Side-chain swaps in a minibinder against an Activator of Hsp90 ATPase homologue

The target is Activator of Hsp90 ATPase homologue 1/2-like C-terminal domain-containing protein, or possibly one domain of it: MTLNDLTLDITQSIDVKADIGDVFRSALHRLGEGSTNAQGESMQMLLEQWPGGRWFRDRGNGVGHLWGHVQVIKPPVLLELSGPMFMSYPALNHLELKFEQRPGGTHLDLRHRAIGFIDPAHREGVTTGWRNILEGIAKDCSPHADAQRT

The starting design is an 86-residue minibinder: SGMTPAEVREYYLRLKRRAAKMNKDEFLEMLMEQFEGVSVKEKDGRSVVVINVAKFSGENFTALDVLLNDNVVRFGFLVEAVTVHN

The site on the target lies largely on strands, which carry H69, Q71, E80, A91, L92, H94, R113 and I115. Target L3 and L6 join it from a helix, and P90 and F117 from loops. The binder meets this surface mainly with helix 3, strands 2 and 3, and nearby loops.

No experiment stands behind these structures or rankings; all are computed predictions. Each round makes swaps in the working design, the best binder so far, and is ranked against it.

Round 1. Q: Binder loop residue V73 rests against target H69 and Q71, and L78 in strand 3 against target H94. What do V73L and L78F do? A: The variant ranks lower, and the start remains the working design. The complex cannot be modelled reliably, so the new contacts are unknown. One or both larger side chains may be hard to accommodate.

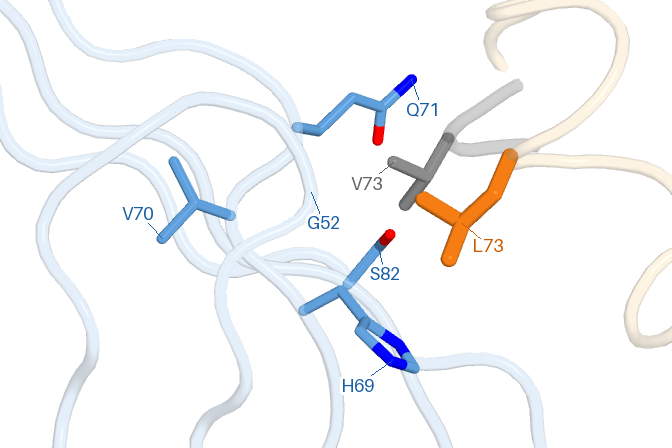
V73L is shown with the old side chain in gray, the new one in orange, and target residues including H69, Q71 and S82 in blue. Throughout, dashed lines are the polar contacts of just the one model drawn; a bond that most other predictions lack is treated as absent in the text.

Round 2. Q: Binder T62 in helix 3 lies against target P90, while loop residue T83 only grazes target L3. How do T62W and T83I fare? A: They rank lower and are dropped. No dependable pose emerges. Tryptophan could be too bulky beside target P90, but its effect cannot be separated from that of T83I.

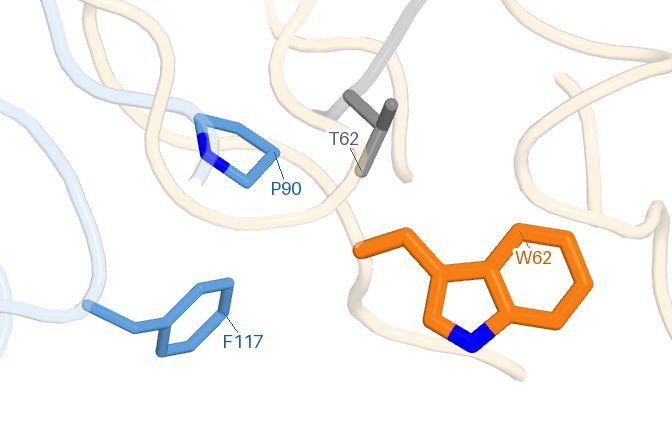
T62W, overlaid on the earlier design's pose, appears with target P90 and F117.

Round 3. Q: Binder R46 in strand 2 forms a salt bridge with target E80. Binder D65 in helix 3 touches target P90 and A91 and hydrogen-bonds to the backbone of A91 and L92. What follows from R46P and D65P? A: The design ranks lower, so the start stays. Its placement is uncertain. Proline can supply neither polar interaction, and its missing backbone NH may unsettle both strand and helix.

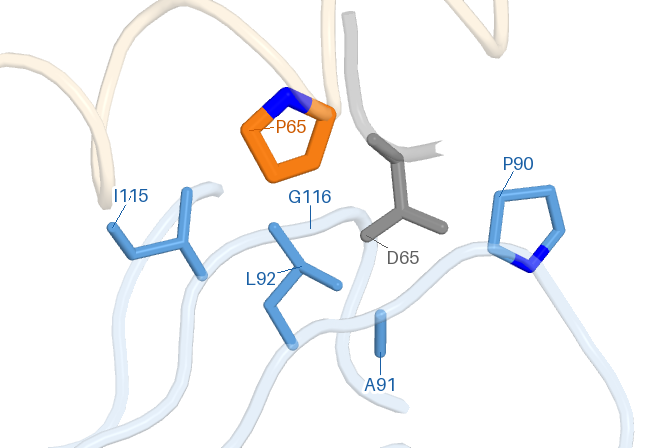
D65P is drawn with target P90, A91, L92, I115 and G116.

Round 4. Q: Binder D65 bonds to the target backbone at A91 and L92, while its neighbor V66 has no consistent target contact. Where do D65I and V66Y place the design? A: It ranks far higher and becomes the working design. I65 gives up the hydrogen bonds and nestles against target P90, A91 and I115, while Y66 reaches P90. Binder I51 also gains target I115, and binder F61 gains target L6. This nonpolar patch probably prefers hydrocarbon to a partly buried charge, though neither swap is tested alone.

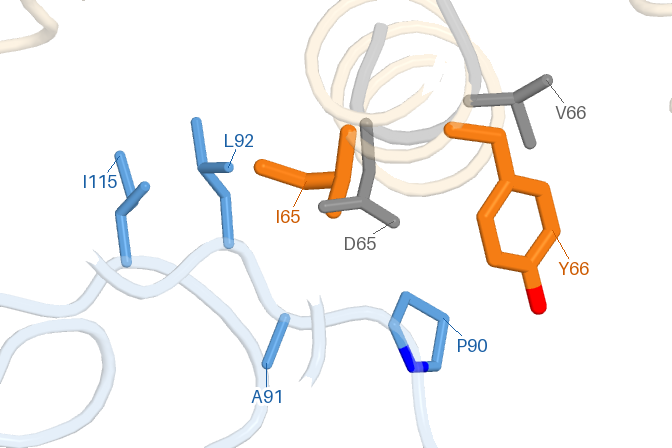
D65I and V66Y appear with target P90, A91, L92 and I115.

Round 5. Q: Binder R46 pairs with target E80, and L68 in helix 3 leans on target L92. What comes of R46F and L68E? A: The pair ranks far lower and is discarded. The pose is too uncertain to read. Phenylalanine cannot keep the salt bridge, and glutamate would bring charge to a contact between leucines, so either could be costly.

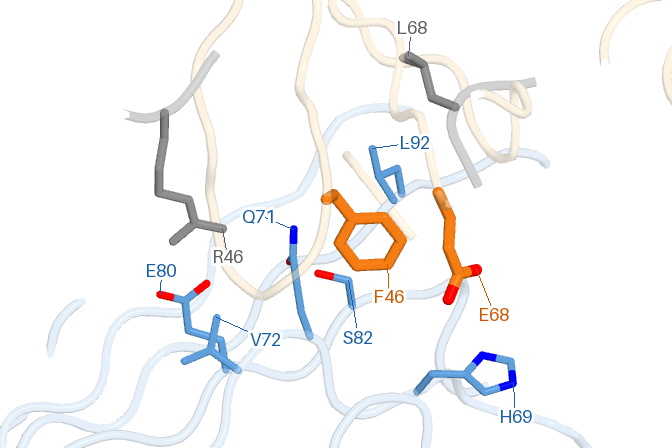
R46F and L68E, overlaid on the earlier pose, appear with target residues including Q71, E80 and L92.

Round 6. Q: Binder Y66 touches target P90, and binder loop residue V72 hydrogen-bonds through its backbone to target Q71. How do Y66L and V72Y compare? A: They rank far lower, and neither is kept. L66 still touches P90. Y72 keeps the backbone bond, adds bonds to target H69 and the S82 backbone, and presses on S82, G83 and L92. However, binder T62, L68 and V73 lose their packing with target P90, L92 and Q71, respectively. The ring may win its contacts by displacing others.

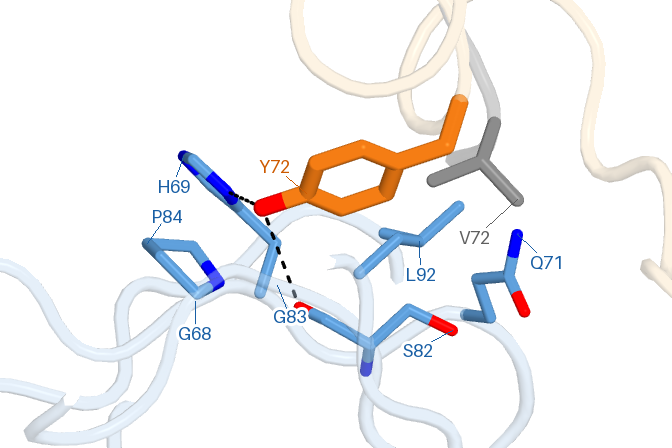
V72Y is shown among target residues including H69, Q71, S82, G83 and L92.

Round 7. Q: Binder I51 in strand 2 contacts target I115. Binder N69 in helix 3 bonds to the target A91 backbone and touches L92. What happens with I51D and N69K? A: The result ranks far lower, leaving the working design unchanged. No trustworthy arrangement is predicted. Aspartate probably suits the nonpolar I115 poorly, and lysine may fail to reproduce the short asparagine's hydrogen bond.

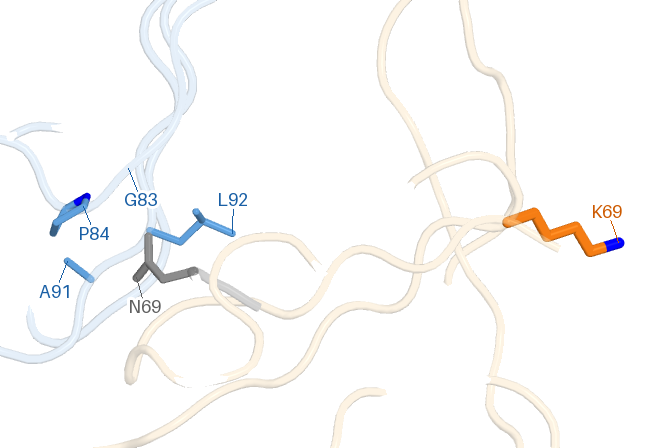
N69K, overlaid on the earlier pose, appears with target G83, P84, A91 and L92.

Round 8. Q: Binder T62 meets target P90, and binder V73 meets target H69 and Q71. What is the effect of T62I and V73D? A: This variant ranks far lower and is set aside. I62 keeps P90 and adds target F117, while D73 touches and hydrogen-bonds to H69. Binder V72 and F77 both lose their backbone bonds to target Q71, suggesting that the new bond comes at the expense of the loop's anchoring.

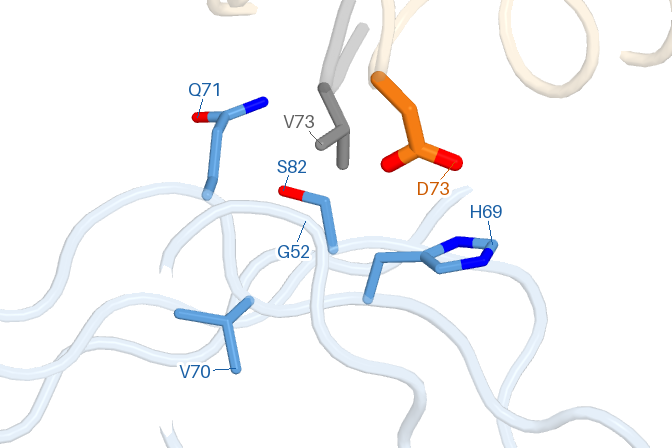
V73D is drawn with target G52, H69, V70, Q71 and S82.

Round 9. Q: In the binder loop, V72 makes a backbone bond to target Q71, which binder G76 only brushes. Where do V72Y and G76S land? A: They rank far lower and are not retained. There is no reliable pose to inspect. Both variants with Y72 fall steeply, which casts suspicion on the tyrosine, although losing a flexible glycine could also strain the loop.

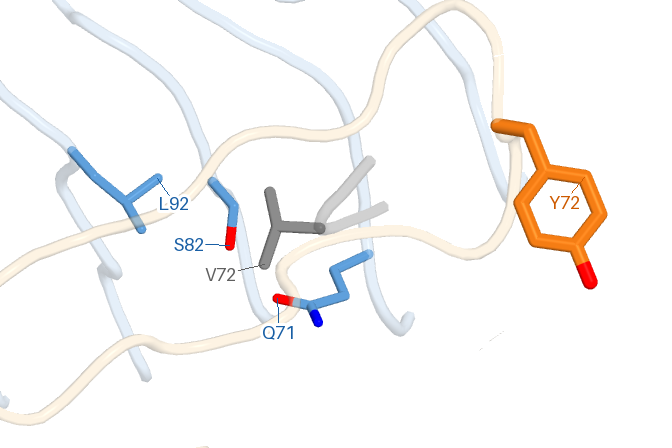
V72Y, overlaid on the earlier pose, appears with target Q71, S82 and L92.

Round 10. Q: With binder T62 against target P90 and binder V73 against target H69 and Q71, what do T62W and V73N bring? A: The design ranks lower, and both swaps are dropped. W62 touches target P90 and F117, while N73 retains only H69. Binder R46 gains a hydrogen bond to target Q71, and binder V72 reaches target S82. These gains may not repay the loss of valine's packing on Q71, or tryptophan may itself fit poorly.

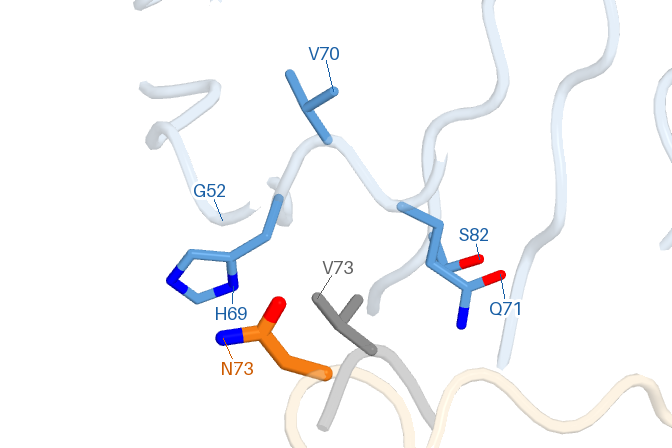
V73N is shown with target G52, H69, V70, Q71 and S82.

Round 11. Q: Binder F61 in helix 3 sits among target L6, I115, G116 and F117, and binder L78 touches target H94. How do F61W and L78M rank? A: They rank lower, so the working design stands. Both new residues keep the same partners, and binder V79 picks up target I115. The contacts do not explain the decline.

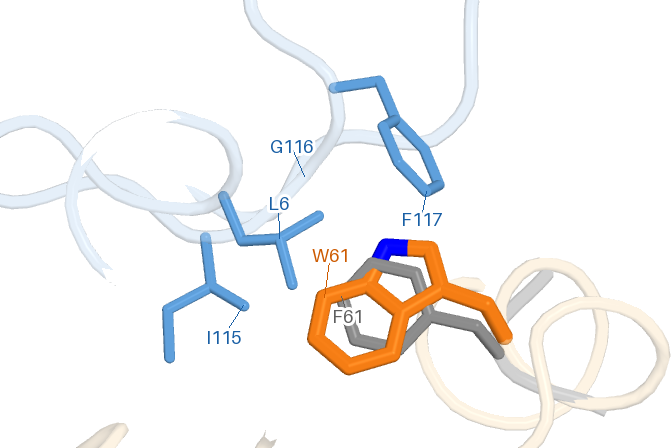
F61W appears with target L6, I115, G116 and F117.

Round 12. Q: Binder Y66 lies on target P90, and binder T83 scarcely reaches target L3. What results from Y66L and T83E? A: The variant ranks about level and is not adopted. L66 holds the P90 contact, while E83 touches target T2 and hydrogen-bonds to the L3 backbone. Both swaps may be nearly neutral, or a gain from one may cancel a loss from the other.

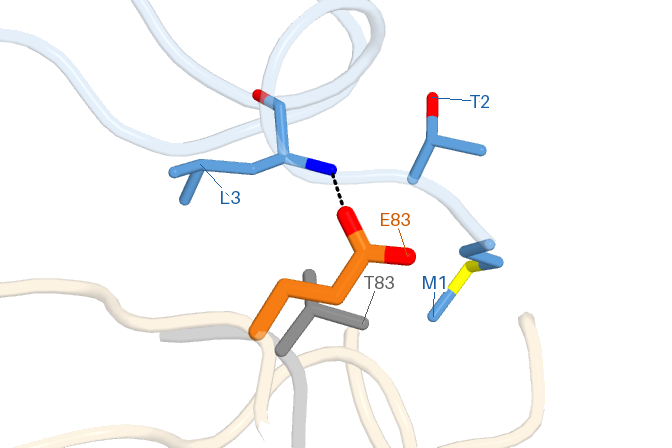
T83E is drawn with target M1, T2 and L3.

Round 13. Q: Binder T62 contacts target P90, while binder N69 bonds to the target A91 backbone and touches L92. What about T62I with N69Q? A: This combination ranks lower and is left behind. I62 adds target F117 and Q69 preserves asparagine's contacts, but binder L68 loses target L92. The longer glutamine may nudge helix 3, though T62I could also be responsible.

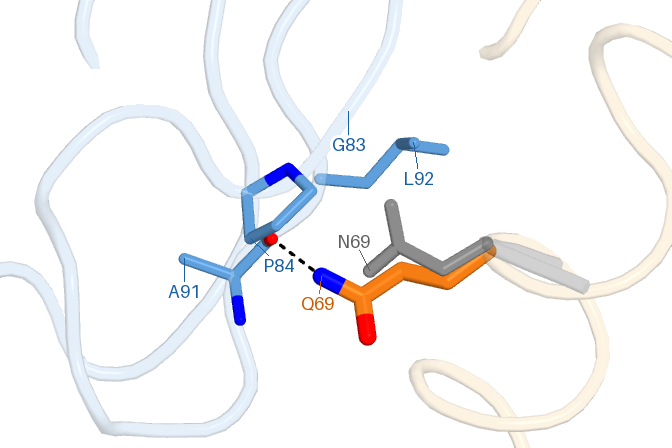
N69Q appears with target G83, P84, A91 and L92.

Round 14. Q: Binder G58 in helix 3 has only glancing contact with target F117, as binder T83 has with target L3. How do G58K and T83E fare? A: They rank higher, and both enter the working design. K58 lies against F117, probably using the hydrocarbon part of its side chain. E83 touches L3 and hydrogen-bonds to its backbone. Since T83E with Y66L leaves the ranking level, K58 may matter here, but neither swap is isolated.

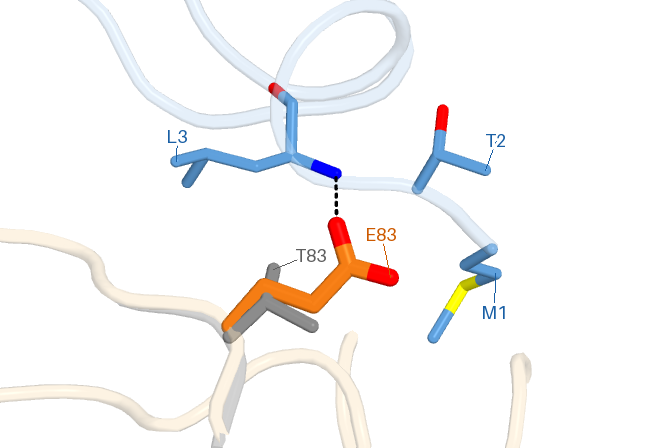
T83E is shown beside target M1, T2 and L3.

Round 15. Q: Binder N69 bonds to the target A91 backbone and rests on L92, while binder G76 skims target Q71. What do N69Y and G76E do? A: The design ranks far lower, and neither swap stays. Y69 contacts target G83, P84 and L92 but lacks the A91 bond, and E76 hardly engages Q71. Target I115 gains binder V79 and A81 but loses binder I51. The missing hydrogen bond is a plausible cause, as is replacing the loop glycine.

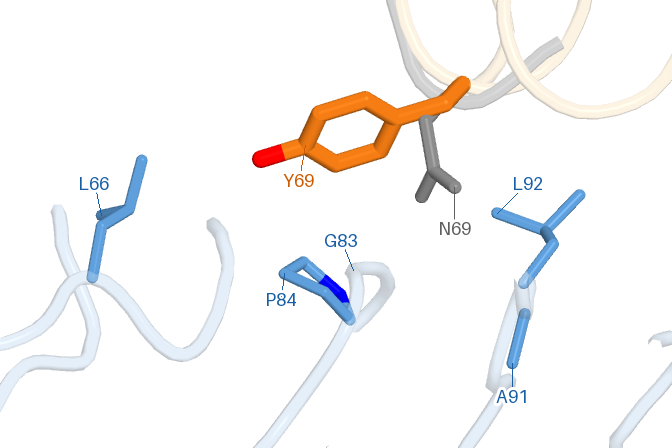
N69Y is drawn with target L66, G83, P84, A91 and L92.

Round 16. Q: Binder I65 fits against target P90, A91 and I115, and binder N69 engages target A91 and L92. Where do I65M and N69W leave the design? A: It ranks far lower, so the swaps are discarded. M65 keeps only I115, and W69 touches target P84 in place of asparagine's partners. Binder V79 gains I115, but binder T62, L68 and V73 lose target P90, L92 and Q71, respectively. The new side chains probably disturb how helix 3 sits.

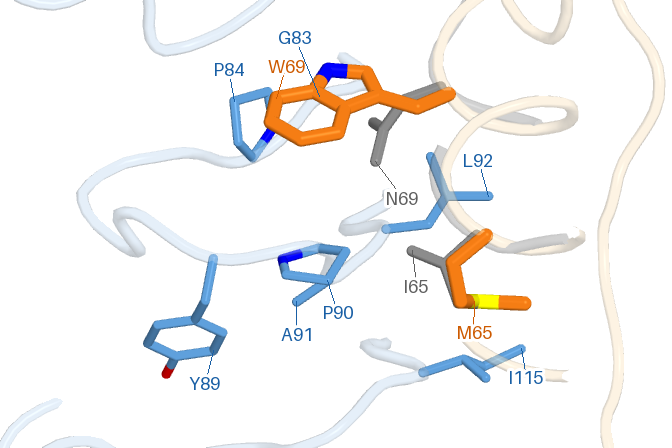
N69W and I65M appear with target residues including P84, P90, A91, L92 and I115.

Round 17. Q: Binder K58 rests on target F117, and A81 in strand 3 lightly brushes target L3, T7 and I115. What follows from K58F and A81I? A: The variant ranks lower and is not kept. F58 reaches target M1, L6 and F117, and I81 contacts target L3, L6 and I115. Meanwhile binder I51 and I65 lose I115, and binder E83 loses its bond to the L3 backbone. The added bulk seems to compete with existing contacts.

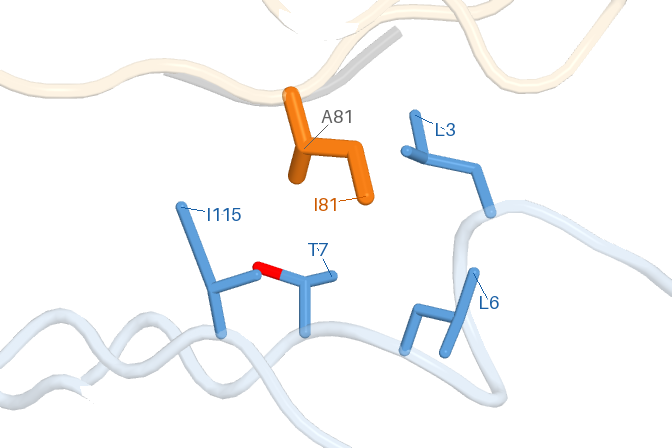
A81I is shown with target L3, L6, T7 and I115.

Round 18. Q: Binder V82 in strand 3 just grazes target L3, while binder E83 touches L3 and bonds to its backbone. How do V82F and E83R compare? A: They rank lower, and the working design holds. F82 still makes little contact, and R83 bonds to the target M1 backbone instead. Giving up L3 may be the cost, with the new ring offering little in return.

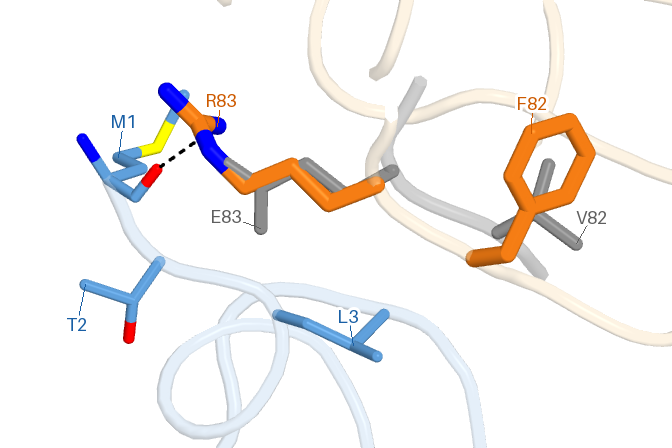
E83R and V82F are drawn with target M1, T2 and L3.

The best design overall comes from round 14. It carries G58K, D65I, V66Y and T83E, ranks far higher than the start, and has a confidently predicted interface. Its sequence is: SGMTPAEVREYYLRLKRRAAKMNKDEFLEMLMEQFEGVSVKEKDGRSVVVINVAKFSKENFTALIYLLNDNVVRFGFLVEAVEVHN

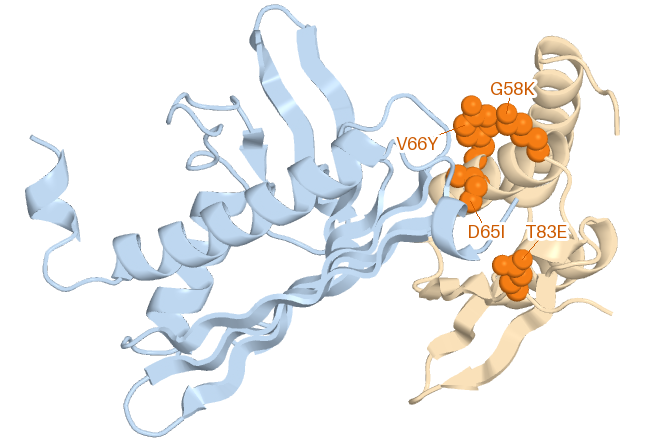
The whole final complex shows the target in pale blue, the binder in pale orange, and side chains that differ from the start as orange spheres.

The predictions favor a binder whose helix 3 covers the target's nonpolar surface. Binder F61 meets target M1, L6 and I115 through F117, binder I65 spans target P90, A91 and I115, binder T62 and Y66 touch target P90, and binder L68 covers target L92. Isoleucine at 65 with tyrosine at 66 brings the largest predicted gain, and lysine at 58 with glutamate at 83 adds to it. Nonpolar binder residues I51, V53, L78 and V79 extend the packing.

The favored polar contacts appear to depend on precise geometry. They include a short amide at binder 69 for the target A91 backbone, and backbone bonds from binder V72 and F77 to target Q71, with valine kept at binder 73 and glycine at 76. Salt bridges join binder R46 to target E80 and binder E80 to target R113.

Because the swaps come in pairs, individual blame remains an inference. Still, the predictions disfavor variants with proline in strand 2 and helix 3, negative charge at binder 51, 68 or 73, or larger side chains at 61, 62, 69, 72, 78 and 81. Above all, they discourage adding contacts at the expense of those already holding the helix and loop in place.